User: My target is the IIB component of an N,N'-diacetylchitobiose-specific phosphotransferase from Terrabacteria. Where does this antibody Fv sit on it?

Target: MKKFYLFCSAGMSTSLLASKMQKVADANKIPVEVKAFPIGTMAEIIEKHNPDCILLGPQVKYLYEDTKKKFADLNKPIFVIDSQDYGVMNGEKVLKTAIMGYKKHMKENA

Starting design: VH: QVQLQESGPGLVKPSQTLSLTCSFSGFSSSTSDMDIGWIRQPSGKGLEWLAHIESEGEADYNPSLKSRLTISKDTSKNQVSLKITSVTAADTAVYFCARIDPIPPYVDSWGQGTLVTVSS VL: DIQMTQSTSSLSASVGDRVTITCRASQSVFFGVNWYQQKPGKAVKLLIYWAKKLESGVPSRFSGSGSGTDYTLTISSLQQEDFATYFCQQMSKGIVTFGQGTKLEIK

Computed backbone of the complex, before any changes:
């Protein structure tokens, strides 16, 4: 079970997107757990739960470079969710994009 | 890097149980949660998936064969075993151990295969 | 179960030819199909995953295309080492299915 965790400042919207992604994963038997957390909890959640993929909501895109630097030693894939996909709550496209990016990261860092 | 080695009986009589073992090594921390499974190929025919098992022990089986198949994992020995009950000549095939990436799902690595012949 | 059909069981071609192998799924495949190469006496080799992505170490003359139910593997300029059997494959909801295979033979 891979942990794909979302972090954003817009808690209700991001929790809804995570729920839609989880529904797609469950319907297709994709072994991914999708959960959303407030951006302020990111370091704690990463330390405690060791997610396999970190997704930043578009509202916190400005934190992307600092987040990459802060967690560089963990060698974890970090992506920013596309603002259009987030806006329309396209759980399927966000999930597929995250999985593709995760796998590309794993192949490049294997 | 990754190594998958099949071990099997070579010859099995009809109605007996066929037992296969896959020994695997060379997994990294990024690939330690990949699935191990079995695919077979009768002579001159196509590939048929049989079963695969997750790192945590959950298994999926080919529905047409499910009643005859048991897959199990021994994590202390890095081994995955397959049993096929009540074999017939139709079970004569080369049996491949395979590593399966579950996200997204594809067969990442294949063993060389082991021939099993079912004959009186 | 999603059935995978490779309508051509055998194909003859010459070195340098452009070759296209087709695969049809009985229903839409979530991640698309994967392509494998099998040669006698050698381990089966992954070529293409997710319909279009080239596996590391696979020559760039191999490419994949398609979406939904219709998929193709293309070899842009056939080499001597490319004579083999090619299988398409999908996995949905834990169930794995292969096409029947297409044997690529010397003309």
């Amino acid at each position: 079970m891979k942990k794909f965790y979302l972090f954003c400042s817009a808690g209700m919207s991001t929790s809804l997107l995570a729920s839609k992604m989880q529904k797609v994963a469950d319907a297709n038997k994709i072994p991914v757990e999708v959960k959303a957390f407030p951006i302020g909890t990111m370091a704690e959640i990463i330390e405690k739960h060791n997610p396999d993929c970190i997704l930043l909501g578009p509202q916190v895109k400005y934190l992307y470079e600092d987040t990459k630097k802060k967690f560089a030693d963990l060698n974890k894939p970090i992506f920013v969710i596309d603002s259009q996909d987030y806006g329309v709550m396209n759980g399927e496209k966000v999930l597929k994009t995250a999985i593709m990016g995760y796998k590309k990261h794993m192949k490049e860092n294997a | 890097q990754v190594q998958l080695q099949e071990s099997g009986p070579g010859l099995v009589k009809p109605s007996q149980t066929l037992s296969l073992t896959c020994s695997f090594s060379g997994f990294s921390s990024s690939t330690s949660d990949m699935d191990i499974g079995w695919i077979r190929q009768p002579s001159g025919k196509g590939l048929e998936w049989l079963a695969h098992i997750e790192s945590e022990g959950e298994a999926d089986y080919n529905p047409s064969l499910k009643s005859r198949l048991t897959i199990s994992k021994d994590t202390s020995k890095n081994q995955v075993s397959l049993k096929i009950t009540s074999v017939t000549a139709a079970d004569t095939a080369v049996y491949f151990c395979a590593r399966i990436d579950p996200i997204p799902p594809y067969v990442d690595s294949w063993g060389q295969g082991t021939l099993v012949t079912v004959s009186s | 179960d999603i059935q995978m059909t490779q309508s051509t069981s055998s194909l003859s071609a010459s070195v340098g030819d452009r070759v296209t192998i087709t695969c049809r799924a009985s229903q839409s495949v979530f991640f698309g199909v994967n392509w494998y190469q099998q040669k006698p006496g050698k381990a089966v080799k992954l070529l293409i995953y997710w319909a279009k992505k080239l596996e590391s170490g696979v020559p760039s003359r191999f490419s994949g295309s398609g979406s939904g139910t219709d998929y193709t593997l293309t070899i842009s300029s056939l080499q001597q080492e490319d004579f083999a059997t090619y299988f398409c494959q999908q996995m949905s909801k834990g169930i794995v299915t292969f096409g029947q295979g297409t044997k690529l033979e010397i003309k």

Model: The site combines helices, strands and loops, with hydrophobic Ile30, Pro31, Val32, Ile99 and Met100 among several lysines. Every structure and outcome here is computed, not measured. Numbering is sequential along each chain. Antibody residues are marked heavy or light, and unmarked residues are the target's.

User: Heavy Asp101, in CDR-H3, forms a salt bridge with Lys103. What does D101L do?

Model: The design ranks far lower, and the antibody cannot be placed reliably. Leucine cannot pair with the lysine's charge, a likely cause.

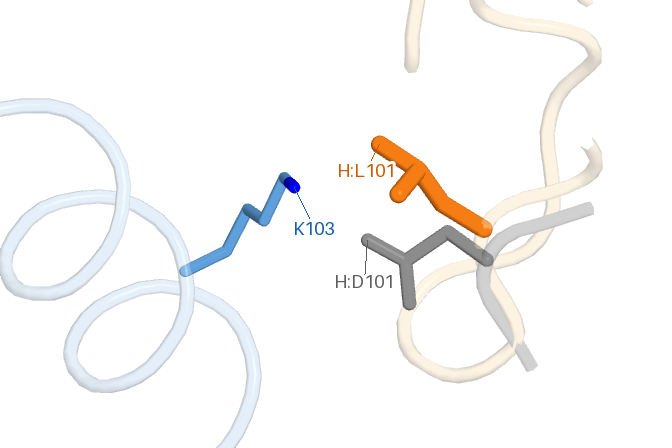
Heavy D101L beside Lys103, with the old side chain gray, the new one orange and target residues blue. In every panel, a dashed line is a polar contact in that particular model; only those that persist from model to model count as bonds in the text.

User: Heavy Tyr106 lies against Lys103 and hydrogen-bonds to Lys107. What about Y106D?

Model: Computed binding goes up, making this the parent for subsequent mutations. The aspartate adds a second salt bridge to Lys103, which also gains a backbone hydrogen bond with heavy Pro104 and contact with light Tyr49. Charge pairing probably suits this basic patch.

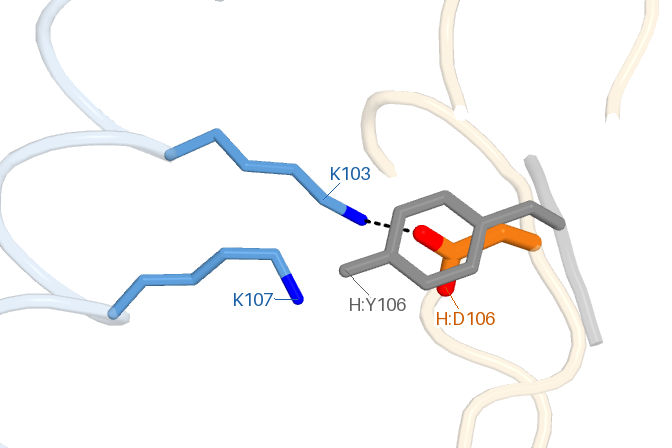
Heavy Y106D with Lys103 and Lys107.

User: Heavy Ile103 nestles among Lys2, Phe4, Pro31, Val32 and Tyr102. How does I103Y fare?

Model: It ranks lower than the parent. The tyrosine reaches Ile30 but loses Phe4 and Tyr102, and heavy Pro102 leaves Pro31. The ring may be too bulky here.

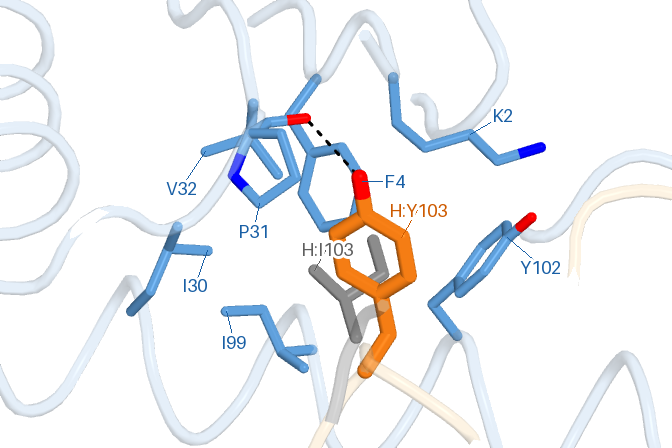
Heavy I103Y among Lys2, Phe4, Ile30, Pro31, Val32 and Tyr102.

User: Suppose heavy I103V comes with heavy D101Y and light E55L, which replace acids paired with Lys103 and Lys107 respectively?

Model: That is predicted to be very damaging. Valine keeps hydrophobic contacts, but tyrosine only grazes the lysines and leucine simply rests on Lys107. Losing two salt bridges plausibly outweighs a new one between heavy Asp108 and Lys107.

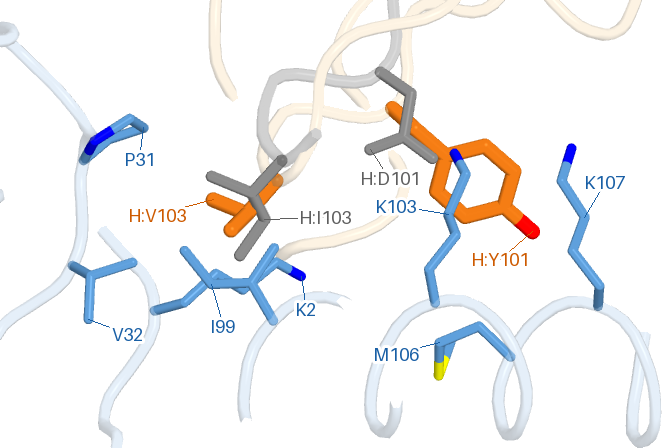
Heavy I103V and D101Y near Pro31, Val32, Ile99, Lys103 and Lys107.

User: What about heavy P104N and D106Y with light F30L?

Model: Heavy Pro104 touches Ile99 and Lys103, heavy Asp106 pairs with Lys103, and light Phe30 in CDR-L1 contacts Val24, Asn28, Ile30, Glu92 and Lys96. With these mutations, computed binding goes down sharply. Asparagine loses Ile99, tyrosine loses the salt bridge, and leucine loses Val24 and Ile30. Any of these could contribute.

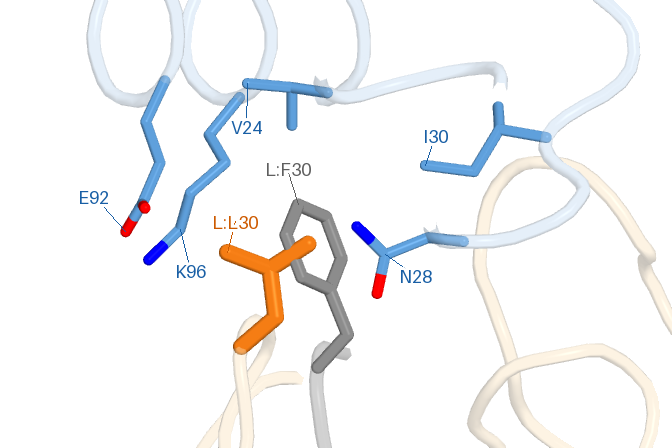
Light F30L with Val24, Asn28, Ile30, Glu92 and Lys96.

User: What if heavy D101G removes one of Lys103's acidic partners?

Model: It is predicted to be harmful. Glycine makes no lasting contact, and heavy Pro104 loses its backbone hydrogen bond, suggesting that the aspartate also helps position the loop.

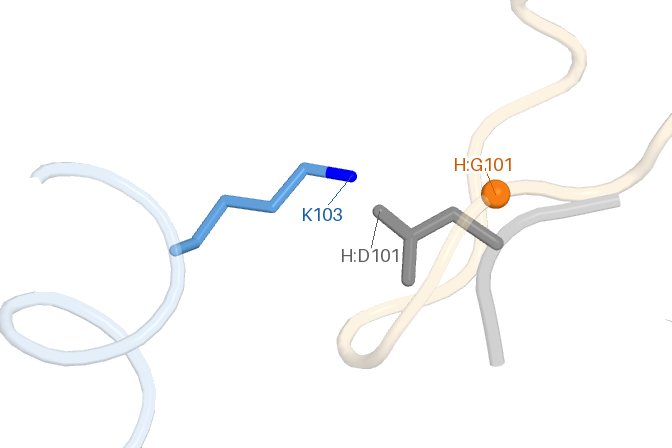
Heavy D101G beside Lys103.

User: Light Lys93, in CDR-L3, rests on Asn28 and Lys29. And K93Y?

Model: The design ranks lower. Tyrosine touches the same residues, so the contacts do not explain why.

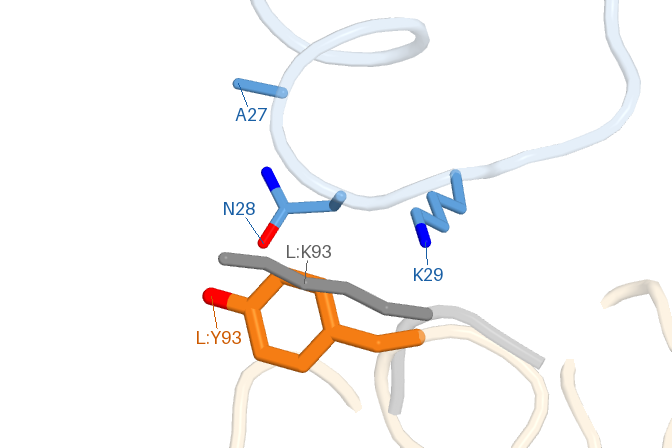
Light K93Y with Ala27, Asn28 and Lys29.

User: How do heavy S29F, D101P and P102Y fare together?

Model: Heavy Ser29 has no stable contact, heavy Asp101 pairs with Lys103, and heavy Pro102 touches Pro31. The combination is predicted to diminish binding greatly. Tyrosine keeps Pro31, while neither phenylalanine nor the new proline engages the target. The missing salt bridge is one suspect, altered loop shape another.

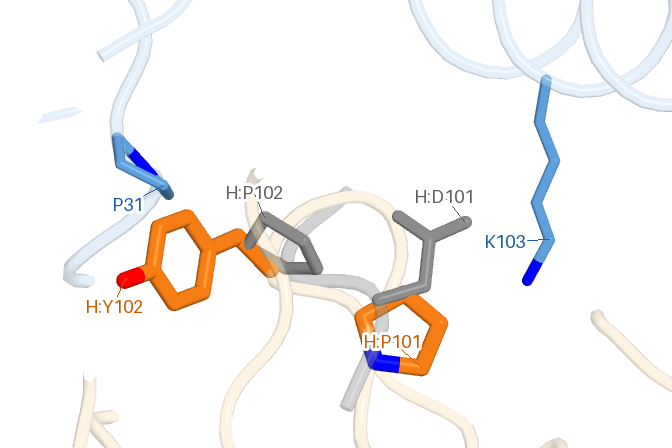
Heavy P102Y and D101P with Pro31 and Lys103.

User: And light F30D, W50L and K93T?

Model: These replace the ring beside Glu92, the CDR-L2 tryptophan over Lys96, Ile99 and Met100, and the lysine on Asn28 and Lys29. The design ranks far lower. Aspartate hydrogen-bonds to Asn28 but sits near Glu92, leucine keeps only Met100, and threonine makes little contact. Repulsion between the acids may compound the lost packing.

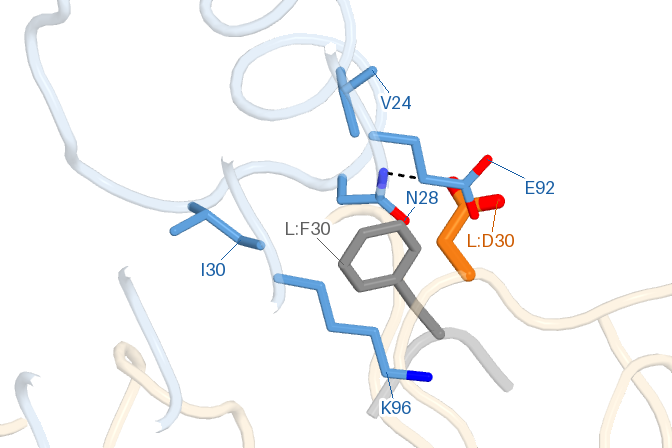
Light F30D with Val24, Asn28, Ile30, Glu92 and Lys96.

User: Heavy D101E and D106N change both acids on Lys103. What happens with light F30L added, replacing the ring on Ile30?

Model: Computed binding goes down steeply. Glutamate keeps its salt bridge, but asparagine disengages and leucine misses Ile30. Light Tyr49 also stops lying against the lysines, though it hydrogen-bonds to Lys107. These losses may add up.

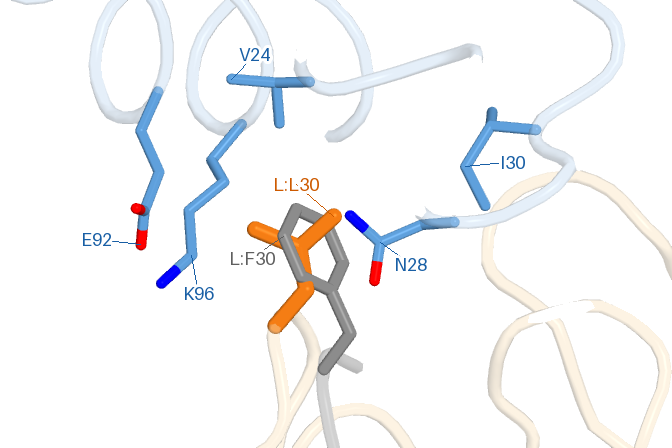
Light F30L among Val24, Asn28, Ile30, Glu92 and Lys96.

User: What about heavy P104E with light F31V and G94E?

Model: Heavy Pro104 and light Phe31 share Ile99, the latter also touching Ile30, while light Gly94 skims Lys29. The set is predicted to be very harmful. Heavy Glu104 retains only the backbone hydrogen bond, light Val31 loses contact, and light Glu94 remains peripheral. Uncovering the hydrophobic patch is a likely cost.

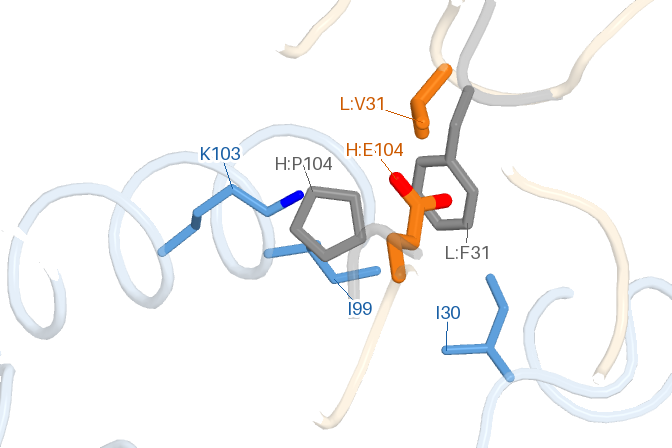
Heavy P104E and light F31V with Ile30, Ile99 and Lys103.

User: Heavy Asp33, in CDR-H1, forms a salt bridge with Lys2. What does D33N do?

Model: It is predicted to be tolerated, ranking about level, and the parent stays. Asparagine only brushes Lys2, so this bridge appears dispensable.

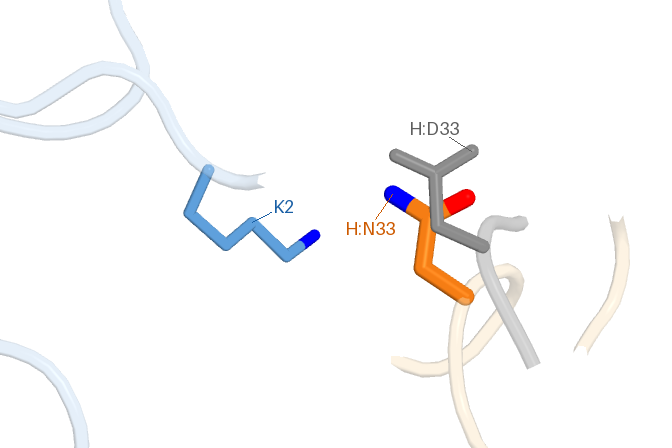
Heavy D33N beside Lys2.

User: And heavy T31K and D101G with light K93G?

Model: Heavy Thr31 has no regular partner, heavy Asp101 pairs with Lys103, and light Lys93 touches Asn28 and Lys29. Together the mutations are predicted to diminish binding. The new lysine finds no partner and both glycines hardly reach the target. The result fits that of heavy D101G alone.

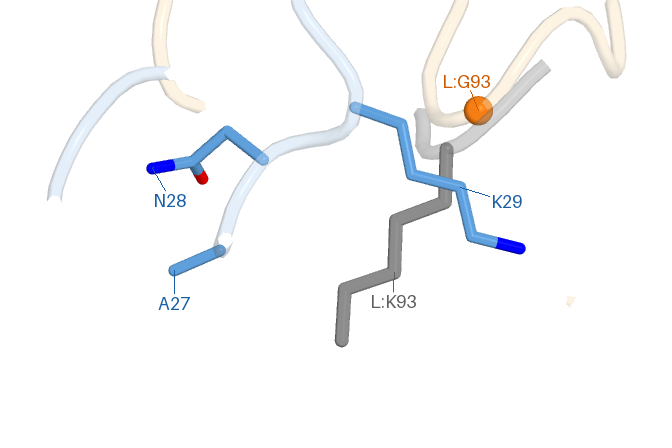
Light K93G with Ala27, Asn28 and Lys29.

User: What about heavy D106E with light W50V and K53N?

Model: Heavy Asp106 pairs with Lys103, light Trp50 covers Lys96, Ile99 and Met100, and light Lys53 touches Met100. This design ranks higher and becomes the parent. Glutamate bridges both Lys103 and Lys107, while valine keeps only Met100, asparagine makes glancing contacts, and heavy Pro104 loses its hydrogen bond. The longer acid's reach may explain the gain, but no design isolates it.

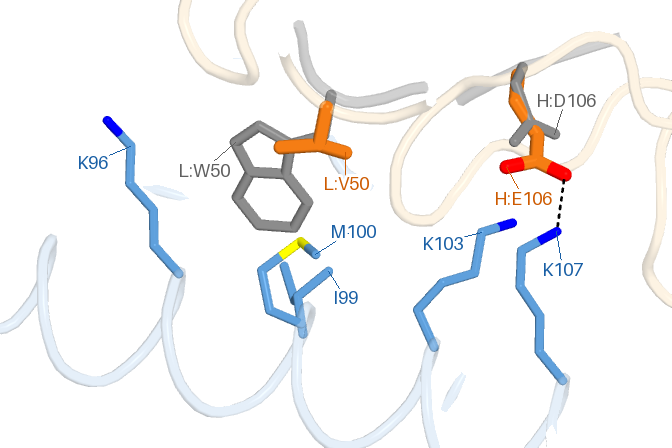
Heavy D106E and light W50V with Lys96, Ile99, Met100, Lys103 and Lys107.

User: Heavy Pro102 touches Pro31, light Val50 Met100, and light Lys93 Asn28 and Lys29. What follows from heavy P102Y with light V50W and K93R?

Model: They are predicted to be strongly damaging. Tyrosine keeps Pro31, tryptophan regains Ile99, and arginine trades Asn28 for a hydrogen bond to Ala27's backbone. These contacts offer no clear explanation.

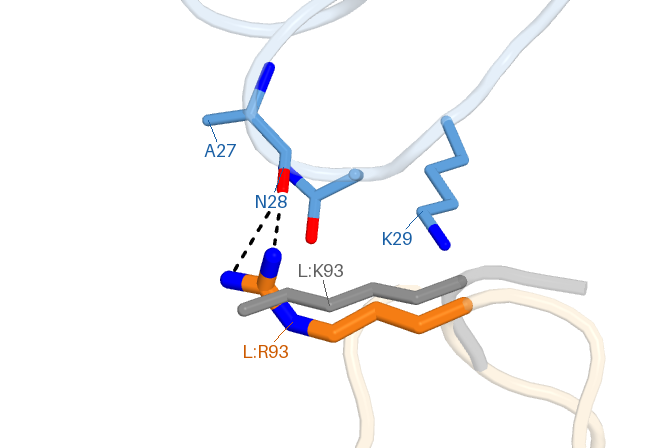
Light K93R with Ala27, Asn28 and Lys29.

User: And heavy E106Y with light F30Q and K93T?

Model: These replace the acid spanning Lys103 and Lys107, the ring beside Asn28 and Glu92, and the lysine on Asn28 and Lys29. Computed binding is about unchanged, so the parent stays. Tyrosine hydrogen-bonds to Lys103 and glutamine to Asn28 and Glu92, while threonine makes little contact. The new bonds may offset the lost bridges and packing.

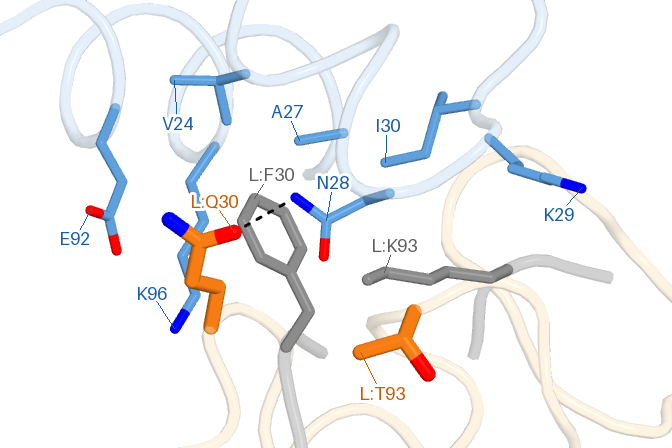
Light F30Q and K93T near Asn28, Lys29, Glu92 and Lys96.

User: Heavy Pro104 lies against Ile99 and Lys103. How does P104D fare?

Model: It ranks lower. Aspartate touches Lys103 without forming a salt bridge and loses Ile99, suggesting that proline's nonpolar, rigid ring matters more here than charge.

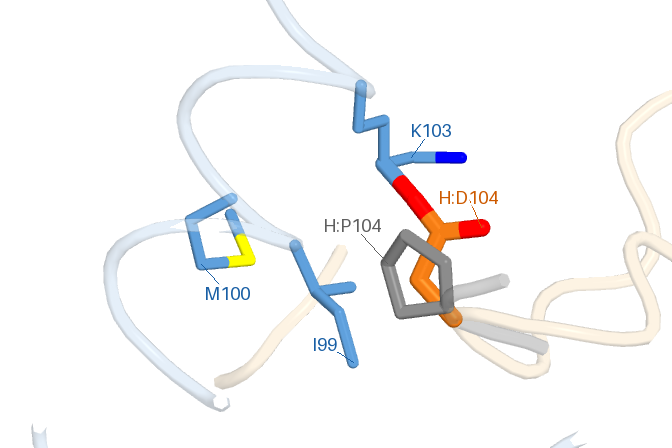
Heavy P104D with Ile99, Met100 and Lys103.

User: Which design is best overall?

Model: The one carrying heavy Y106E and light W50V and K53N relative to the start. It ranks far higher than the starting design, with a confidently predicted interface.

Its sequence: VH: QVQLQESGPGLVKPSQTLSLTCSFSGFSSSTSDMDIGWIRQPSGKGLEWLAHIESEGEADYNPSLKSRLTISKDTSKNQVSLKITSVTAADTAVYFCARIDPIPPEVDSWGQGTLVTVSS VL: DIQMTQSTSSLSASVGDRVTITCRASQSVFFGVNWYQQKPGKAVKLLIYVAKNLESGVPSRFSGSGSGTDYTLTISSLQQEDFATYFCQQMSKGIVTFGQGTKLEIK

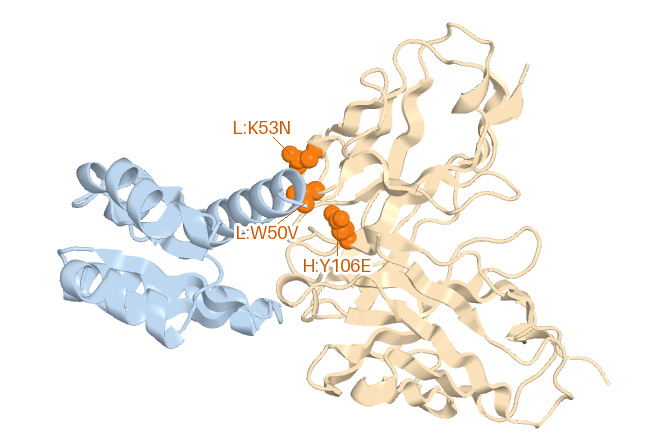
The final complex, with the target pale blue, the antibody pale orange and changed side chains as orange spheres.

User: What does this target want from a binder?

Model: The predictions favor acids facing Lys103 and Lys107: aspartate at heavy 101, glutamate or aspartate at heavy 106, and probably light Glu55. For the hydrophobic patch, they favor nonpolar heavy Ile103 and Pro104, with less direct support for heavy Pro102 and light Phe30 and Phe31. Light 50 can be as small as valine, and glutamine may serve at light 30, though both appear only in combinations. The acid facing Lys2 seems optional.

They disfavor replacing heavy Asp101, putting tyrosine at heavy 103 or light 93, and adding acids indiscriminately. Despite the many lysines, an acid at heavy 104 gives up Ile99, and one at light 30 faces Glu92.